Engineer: The target is a DUF1801 domain-containing protein from Nocardioides: MARKFADVESYLASFPDDVRAVLEAVRRAVLRAVPDAEETIAYDMPTYRLDGTALVHFAGWTTFVSLYPMPVFEGALETELAAYRATRGTGRFPLDRPIPYDLIEQVVRAMAAARS

The starting binder is a nanobody: DVQLVESGGGLVQPGGSLRLSCAASGDTDEIFSMGWYRQAPGKQRELVATINQFGKTDYADSVKGRFTISRDNAKNTVYLQMNSLRPEDTAVYYCNARALGPDLTLIDYWGQGTLVTVSS

Backbone model:
Amino acid sequence: MARKFADVESYLASFPDDVRAVLEAVRRAVLRAVPDAEETIAYDMPTYRLDGTALVHFAGWTTFVSLYPMPVFEGALETELAAYRATRGTGRFPLDRPIPYDLIEQVVRAMAAARS
Amino acid sequence: DVQLVESGGGLVQPGGSLRLSCAASGDTDEIFSMGWYRQAPGKQRELVATINQFGKTDYADSVKGRFTISRDNAKNTVYLQMNSLRPEDTAVYYCNARALGPDLTLIDYWGQGTLVTVSS
């Protein structure tokens, strides 16, 4: 399959300034959680891999940012995630309200920890 | 799944105009881009125009200046305004949507096609 974007920078550059700023902040939150992840493009989306295996993707859309996957957790973390849970193990964060960057970081960190 | 329904095709004289519509329904929240392709008898299907979710357009050289693609996000509908039509524009026109499918696959969805005939 031919890649539409060479890298995450070119992906981000394809967005309007306001959405791009949000996606840049999401990218930073993901990299804070997994600073050693390989950053690449898969399925036309920013993709983060640990030890050769994809951990998480994110993407921007006209009305939300998505996280693929957002697995079910327990306790306080899951209580916070419930409002953002979409079908099929997806997280959806609406653009018409503040994006919870610290929560996204927590989710990605928890996903990485569960790998080990 | 995404379903695409085209309309607006028909018979028109050279120099005339037509406007095609394509309404998308189903799982439309994760469509990267929509567009129009055409296939004349005995020819390969070829790109005519695309528009992404933010309105960025691209056109085949053969239609630049004559065709305009546009998008109404509220209706999940794309339009192709075809002006200065020529006999070589005669083809079945297919709407396309490139979307994120199940299991994070990239899927092209296609409409059934609408016939445009440009003839004296």

Analyst: All structures and outcomes here are computed, not measured, and reflect how a structure prediction model rates each variant's interface.

Engineer: Numbering sequentially along each chain, what do E30D and F32Y do in the binder's CDR1?

Analyst: The modelled interface deteriorates sharply. Originally, E30 forms a salt bridge with target R92 and a hydrogen bond to target Y68, while F32 rests against target D44 and W61. A shorter aspartate may not reach glutamate's partners, but the variant cannot be placed reliably, and the mutations aren't separated.

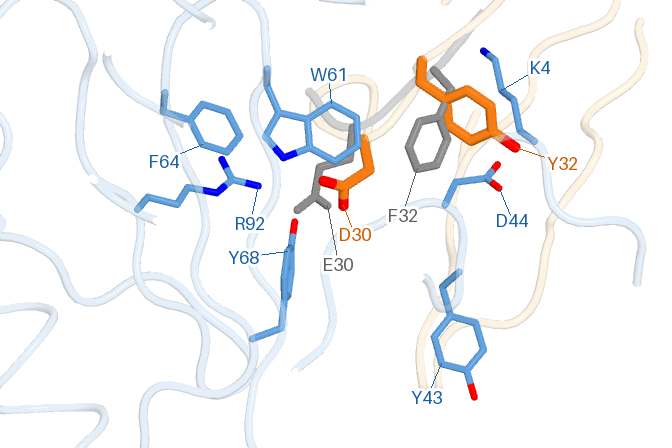
E30D and F32Y overlaid on the earlier pose, with old side chains gray, new ones orange and target residues, including W61, Y68 and R92, blue. Only one of the repeated predictions is pictured each time, with dashes for its possible hydrogen bonds; the discussion ignores those that don't recur across predictions.

Engineer: What about F32Y with M34T, also in CDR1?

Analyst: That ranks better and becomes the baseline. Y32 keeps an aromatic ring against target W61, and position 34 has no steady contact before or after. Binder R98 loses its salt bridge to target D44, and L106 leaves target Y43, so the contacts don't explain the gain. Tyrosine's acceptance here does suggest E30D was the earlier problem.

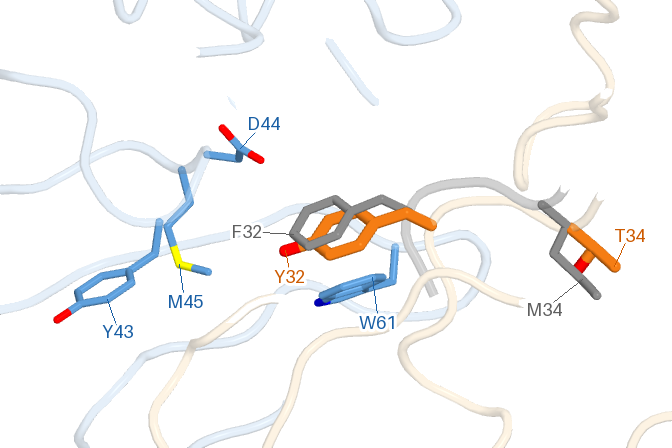
F32Y and M34T, shown with target Y43, D44, M45 and W61.

Engineer: How does E30F fare alongside D103L and T105E in CDR3?

Analyst: Far worse, with no dependable pose. Phenylalanine cannot reproduce E30's bonds to target R92 and Y68. D103 and T105 only graze target Y43, making position 30 the likelier cause.

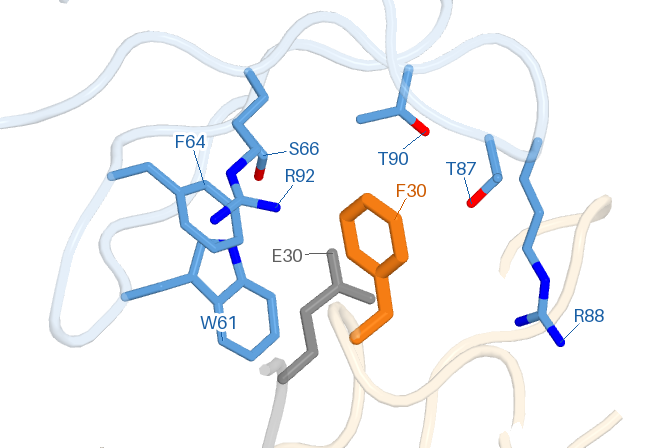
E30F near target W61, F64, R88 and R92.

Engineer: And E30G, with D58S in CDR2 and R98K in CDR3?

Analyst: This ranks far worse too, and the binder's placement is uncertain. Neither D58 nor R98 steadily contacts the target in the baseline, so suspicion again falls on removing the glutamate that pairs with target R92.

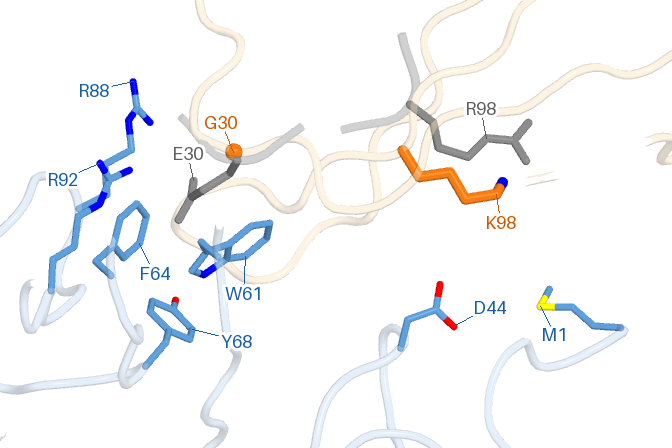
E30G and R98K with target D44, W61, Y68 and R92.

Engineer: What happens with N52T in CDR2 and R98Y?

Analyst: The modelled interface improves, and both mutations join the baseline. Previously without steady contacts, these positions now reach the target's N-terminus: T52 meets target R3, while Y98 lies against target A2 and hydrogen-bonds to target D44. Binder Y32 also gains contact with that aspartate and a hydrogen bond to the target's Y43 backbone, and binder F54 picks up target V19. The broader footprint may explain the gain, though neither mutation can take sole credit.

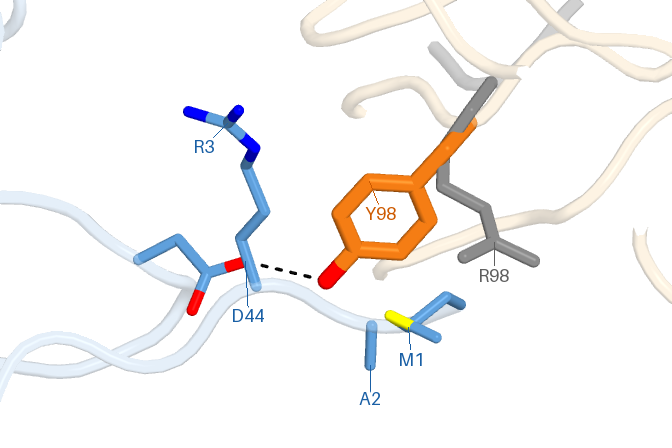
R98Y beside target M1, A2, R3 and D44.

Engineer: Suppose D29W in CDR1 comes with Q53H and F54D in CDR2.

Analyst: The ranking falls steeply, and no reliable pose emerges. In the baseline, D29 pairs with target R92, Q53 hydrogen-bonds to the target's T62 backbone, and F54 nestles among target F15, P16, V19 and T62. Putting a charge on that largely nonpolar patch is plausibly costly, but any of the three could contribute.

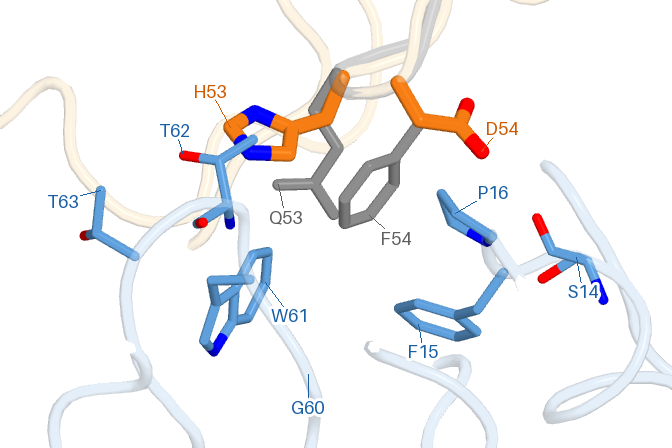
F54D and Q53H overlaid on the earlier pose, near target F15, P16, W61 and T62.

Engineer: What about D29L with L106I in CDR3?

Analyst: It ranks far worse, without a trustworthy placement. Leucine might preserve D29's contact with target F64, but it cannot form the salt bridge to target R92. That seems a greater disruption than rebranching L106, which sits against target Y43.

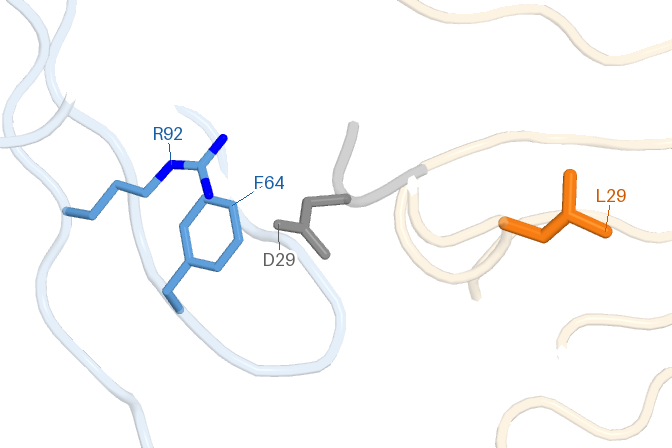
D29L overlaid on the earlier pose, beside target F64 and R92.

Engineer: How do Y32R and F54I compare with the baseline?

Analyst: The modelled interface deteriorates badly. R32 forms a salt bridge with target D44 but gives up tyrosine's contacts with target W61 and Y43. I54 keeps target F15 and P16 while losing V19 and T62. Binder Q53 shifts its hydrogen bond from target T62 to G60, and Y98 loses its bond to target D44. Even with another new salt bridge, from E30 to target R88, charge pairing apparently cannot replace the two rings.

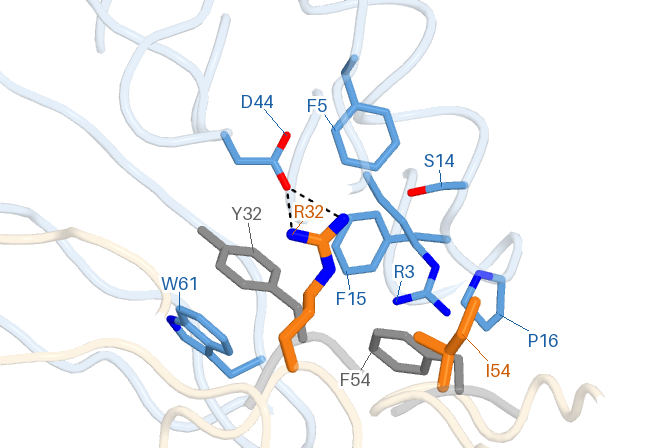
Y32R and F54I with target F15, P16, D44 and W61.

Engineer: And the neighbouring CDR2 mutations Q53I and F54Y?

Analyst: They rank far worse, leaving the pose unresolved. Isoleucine's side chain cannot make glutamine's hydrogen bond to the target's T62 backbone, and tyrosine brings a hydroxyl toward the nonpolar patch around target F15 and P16. Either could be responsible.

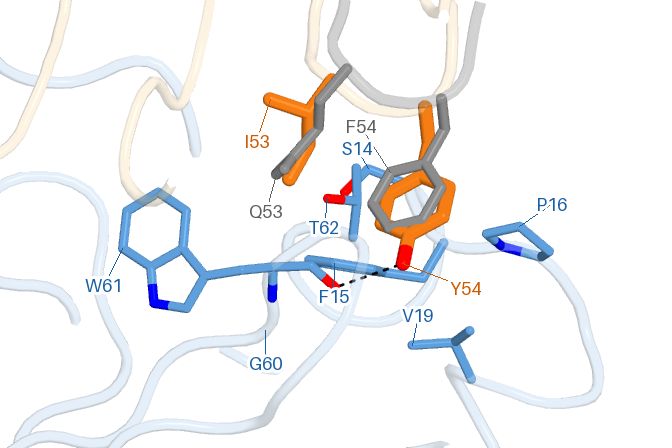
Q53I and F54Y near target F15, P16, V19, W61 and T62.

Engineer: What comes of Y32W with Y98S?

Analyst: The variant ranks worse. The larger W32 contacts target K4 and F5 instead of Y43, D44 and W61, perhaps because it doesn't fit tyrosine's site. Small S98 loses the contacts with target A2 and D44. Binder F54 and L106 also part from target V19 and Y43, respectively.

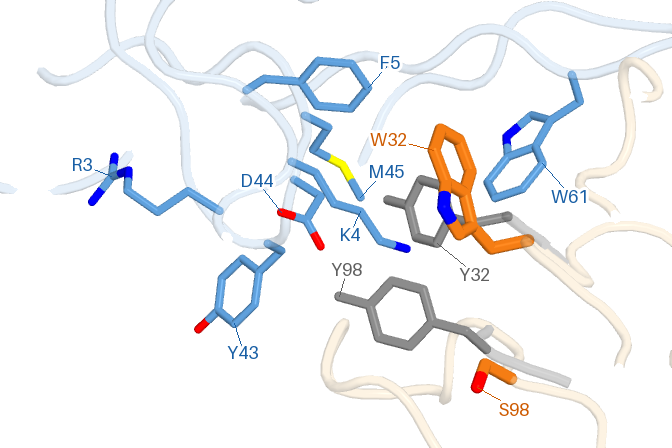
Y32W and Y98S with target K4, F5, D44 and W61.

Engineer: How about Y32S with L100Y in CDR3?

Analyst: There is a large deterioration. S32 only brushes target W61. Y100 retains leucine's contacts with target M45 and W61 and bonds to the target's Y43 backbone, but loses target Y68. Binder Y37 gains contact with target M1, while Y98 loses its bond to target D44. Poorer packing around the target's aromatic residues may outweigh the additions.

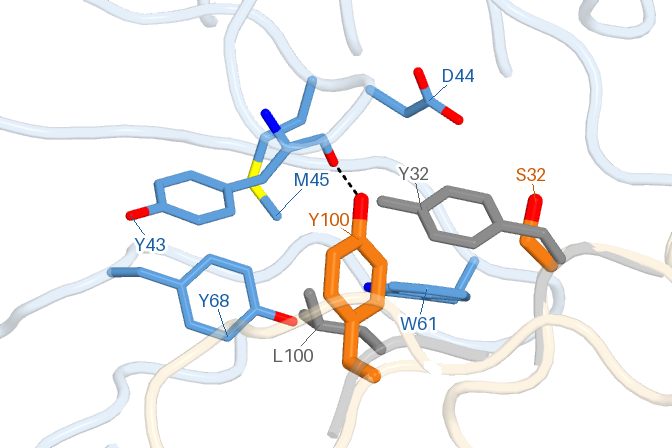
L100Y and Y32S among target Y43, M45, W61 and Y68.

Engineer: What if Y32Q accompanies the reversion Y98R?

Analyst: That ranks far worse. Q32 still meets target W61 but not Y43 or D44, and R98 finds no steady partner. Binder L106 gains contact with target D44, and binder K56 no longer sits near the like-charged target R3, but these apparently don't compensate.

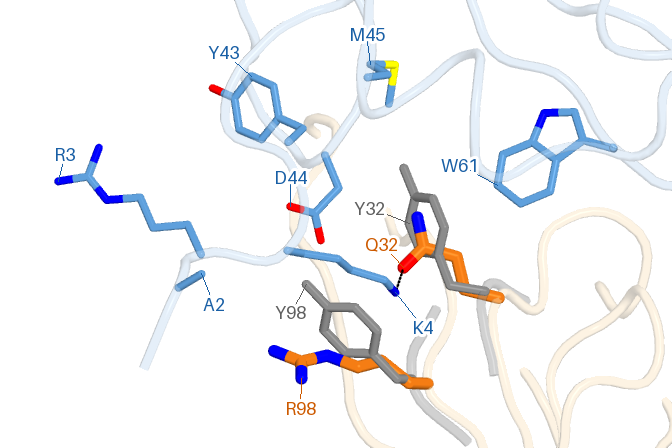
Y32Q and Y98R with target A2, Y43, D44 and W61.

Engineer: And Y98R paired with L106I?

Analyst: The ranking is essentially unchanged, so the baseline stays. R98 touches target M1 instead of A2 and D44, and I106 trades target Y43 for a glancing contact with D44. Binder Y32 loses its contacts with target Y43 and D44, so those seem dispensable. This tolerance points toward Y32Q and D29L as the damaging members of their earlier pairs.

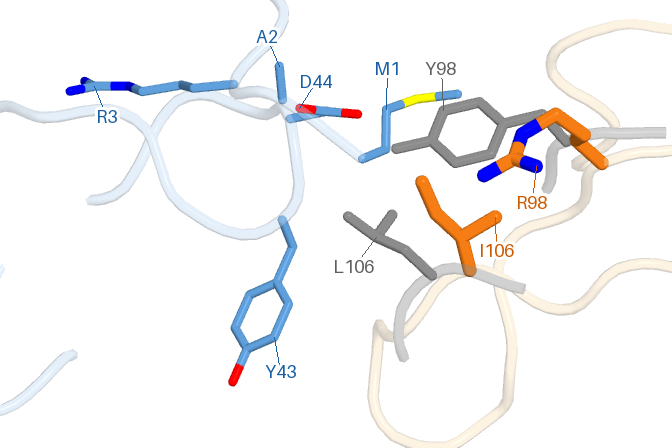
Y98R and L106I near target M1, A2, Y43 and D44.

Engineer: What do Y32V and Q53S do?

Analyst: The modelled interface deteriorates, and the binder adopts a different pose. V32 now lies against target Y68, while S53 has no steady contact. Both original residues touch target W61, so shortening them together may remove support for the baseline orientation.

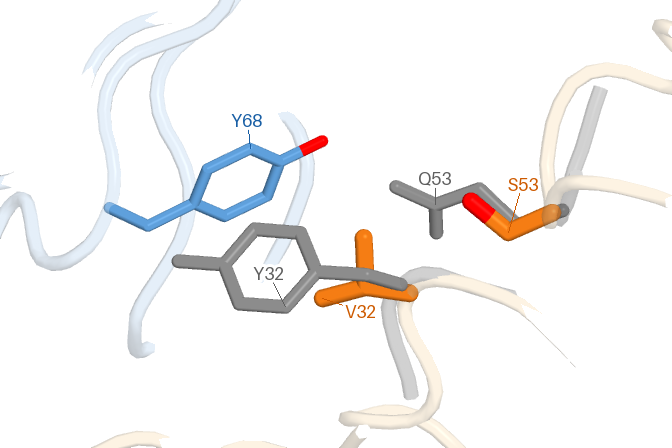
Y32V and Q53S with target Y68, the old binder overlaid on the new pose.

Engineer: Where does Y32G with Y98R and L106I land?

Analyst: It ranks worse than the baseline. G32 scarcely reaches target W61, although R98 forms a salt bridge with target D44 and I106 contacts target Y43 and D44. Because the other two mutations are neutral together, the decline traces to Y32G, probably through losing the ring against target W61 or making the loop more flexible.

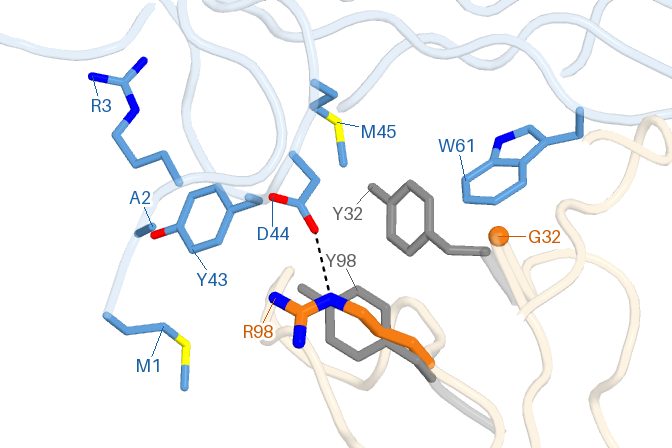
Y98R and Y32G with target Y43, D44 and W61.

Engineer: What about D29Y and T52S?

Analyst: The ranking is much worse. Y29 keeps the contact with target F64 but loses the salt bridge to R92, and S52 lets go of target R3. Binder Y98 moves from target A2 to M1. Although D29Y isn't isolated, the result fits the other replacements at 29: bulk seems a poor substitute for negative charge.

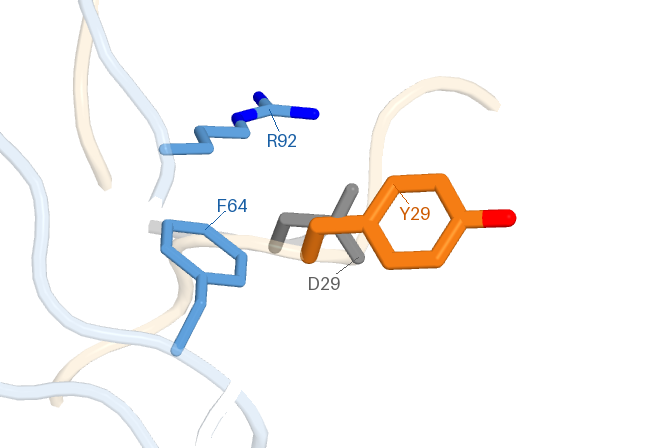
D29Y beside target F64 and R92.

Engineer: How do T105E, L106H and D108N fare in CDR3?

Analyst: They improve the modelled interface, and all three enter the baseline. E105 rests against target Y43, where threonine had no steady contact. H106 exchanges leucine's packing against that tyrosine for a hydrogen bond to its backbone, and also meets target D44. Position 108 still has no steady partner. Binder Y32 releases target Y43 and D44, and F54 releases target V19. Polar side chains may suit this target loop, though the credit belongs to the combination.

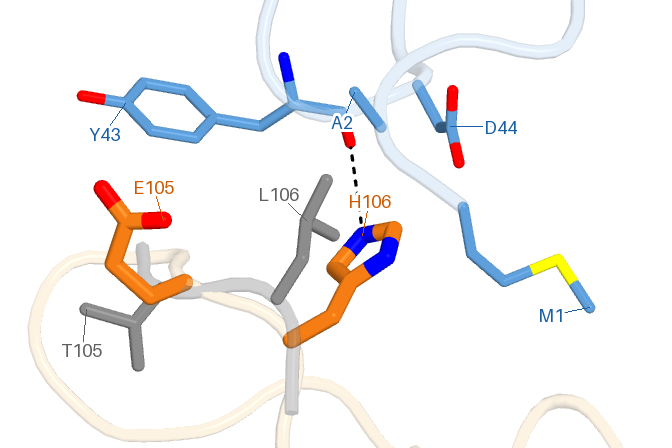
L106H and T105E near target Y43 and D44.

Engineer: What happens with E30S, F54V and Y98T?

Analyst: The variant ranks far worse and has no convincing pose. Serine cannot keep E30's salt bridges, now to both target R88 and R92, and valine offers less surface than F54 to target F15, P16 and T62. Y98 only skims target D44 in this baseline, so its replacement probably matters less.

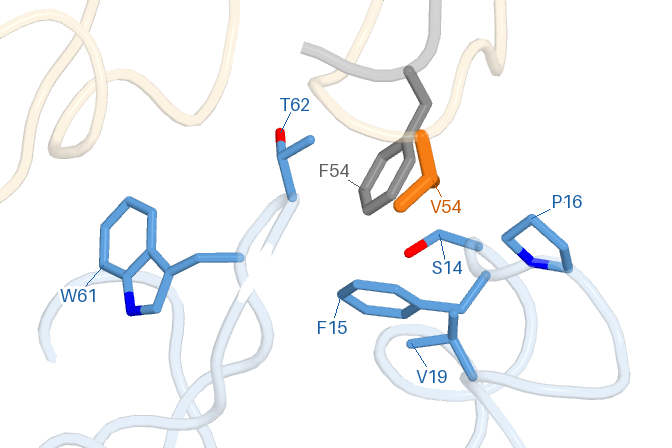
F54V near target F15, P16, V19 and T62.

Engineer: Which design comes out best overall?

Analyst: The one carrying F32Y, M34T, N52T, R98Y, T105E, L106H and D108N. It ranks far better than the start, and its interface is confidently predicted: DVQLVESGGGLVQPGGSLRLSCAASGDTDEIYSTGWYRQAPGKQRELVATITQFGKTDYADSVKGRFTISRDNAKNTVYLQMNSLRPEDTAVYYCNAYALGPDLEHINYWGQGTLVTVSS

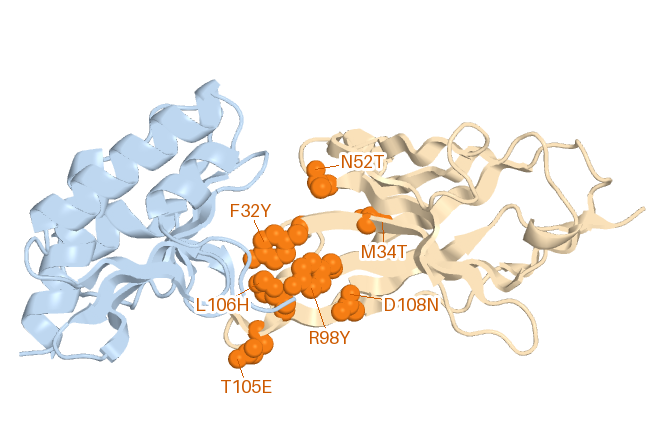
The whole final complex, with the target pale blue, the binder pale orange and side chains that differ from the start as orange spheres.

Engineer: So what does this target want from a binder?

Analyst: The predictions favor an acidic CDR1, with D29 facing target R92 and the longer E30 reaching target R88, R92 and Y68. Against target W61, they favor tyrosine or the original phenylalanine at 32. In CDR2, they favor glutamine at 53 for bonding to the target's T62 backbone, and phenylalanine at 54 for covering target F15 and P16.

In CDR3, L100 supplies nonpolar contact with target M45, W61 and Y68, as L104 does with target Y43, H57 and Y68, though L104 is never varied. E105 and H106 appear to suit the loop around target Y43 and D44, while position 98 seems more forgiving.

Most mutations come in groups, so individual preferences remain inferences. Still, the predictions argue against removing either CDR1 charge at 29 or 30, shortening E30, replacing Q53 or F54, or putting a nonaromatic residue or tryptophan at 32, even when new contacts appear in exchange.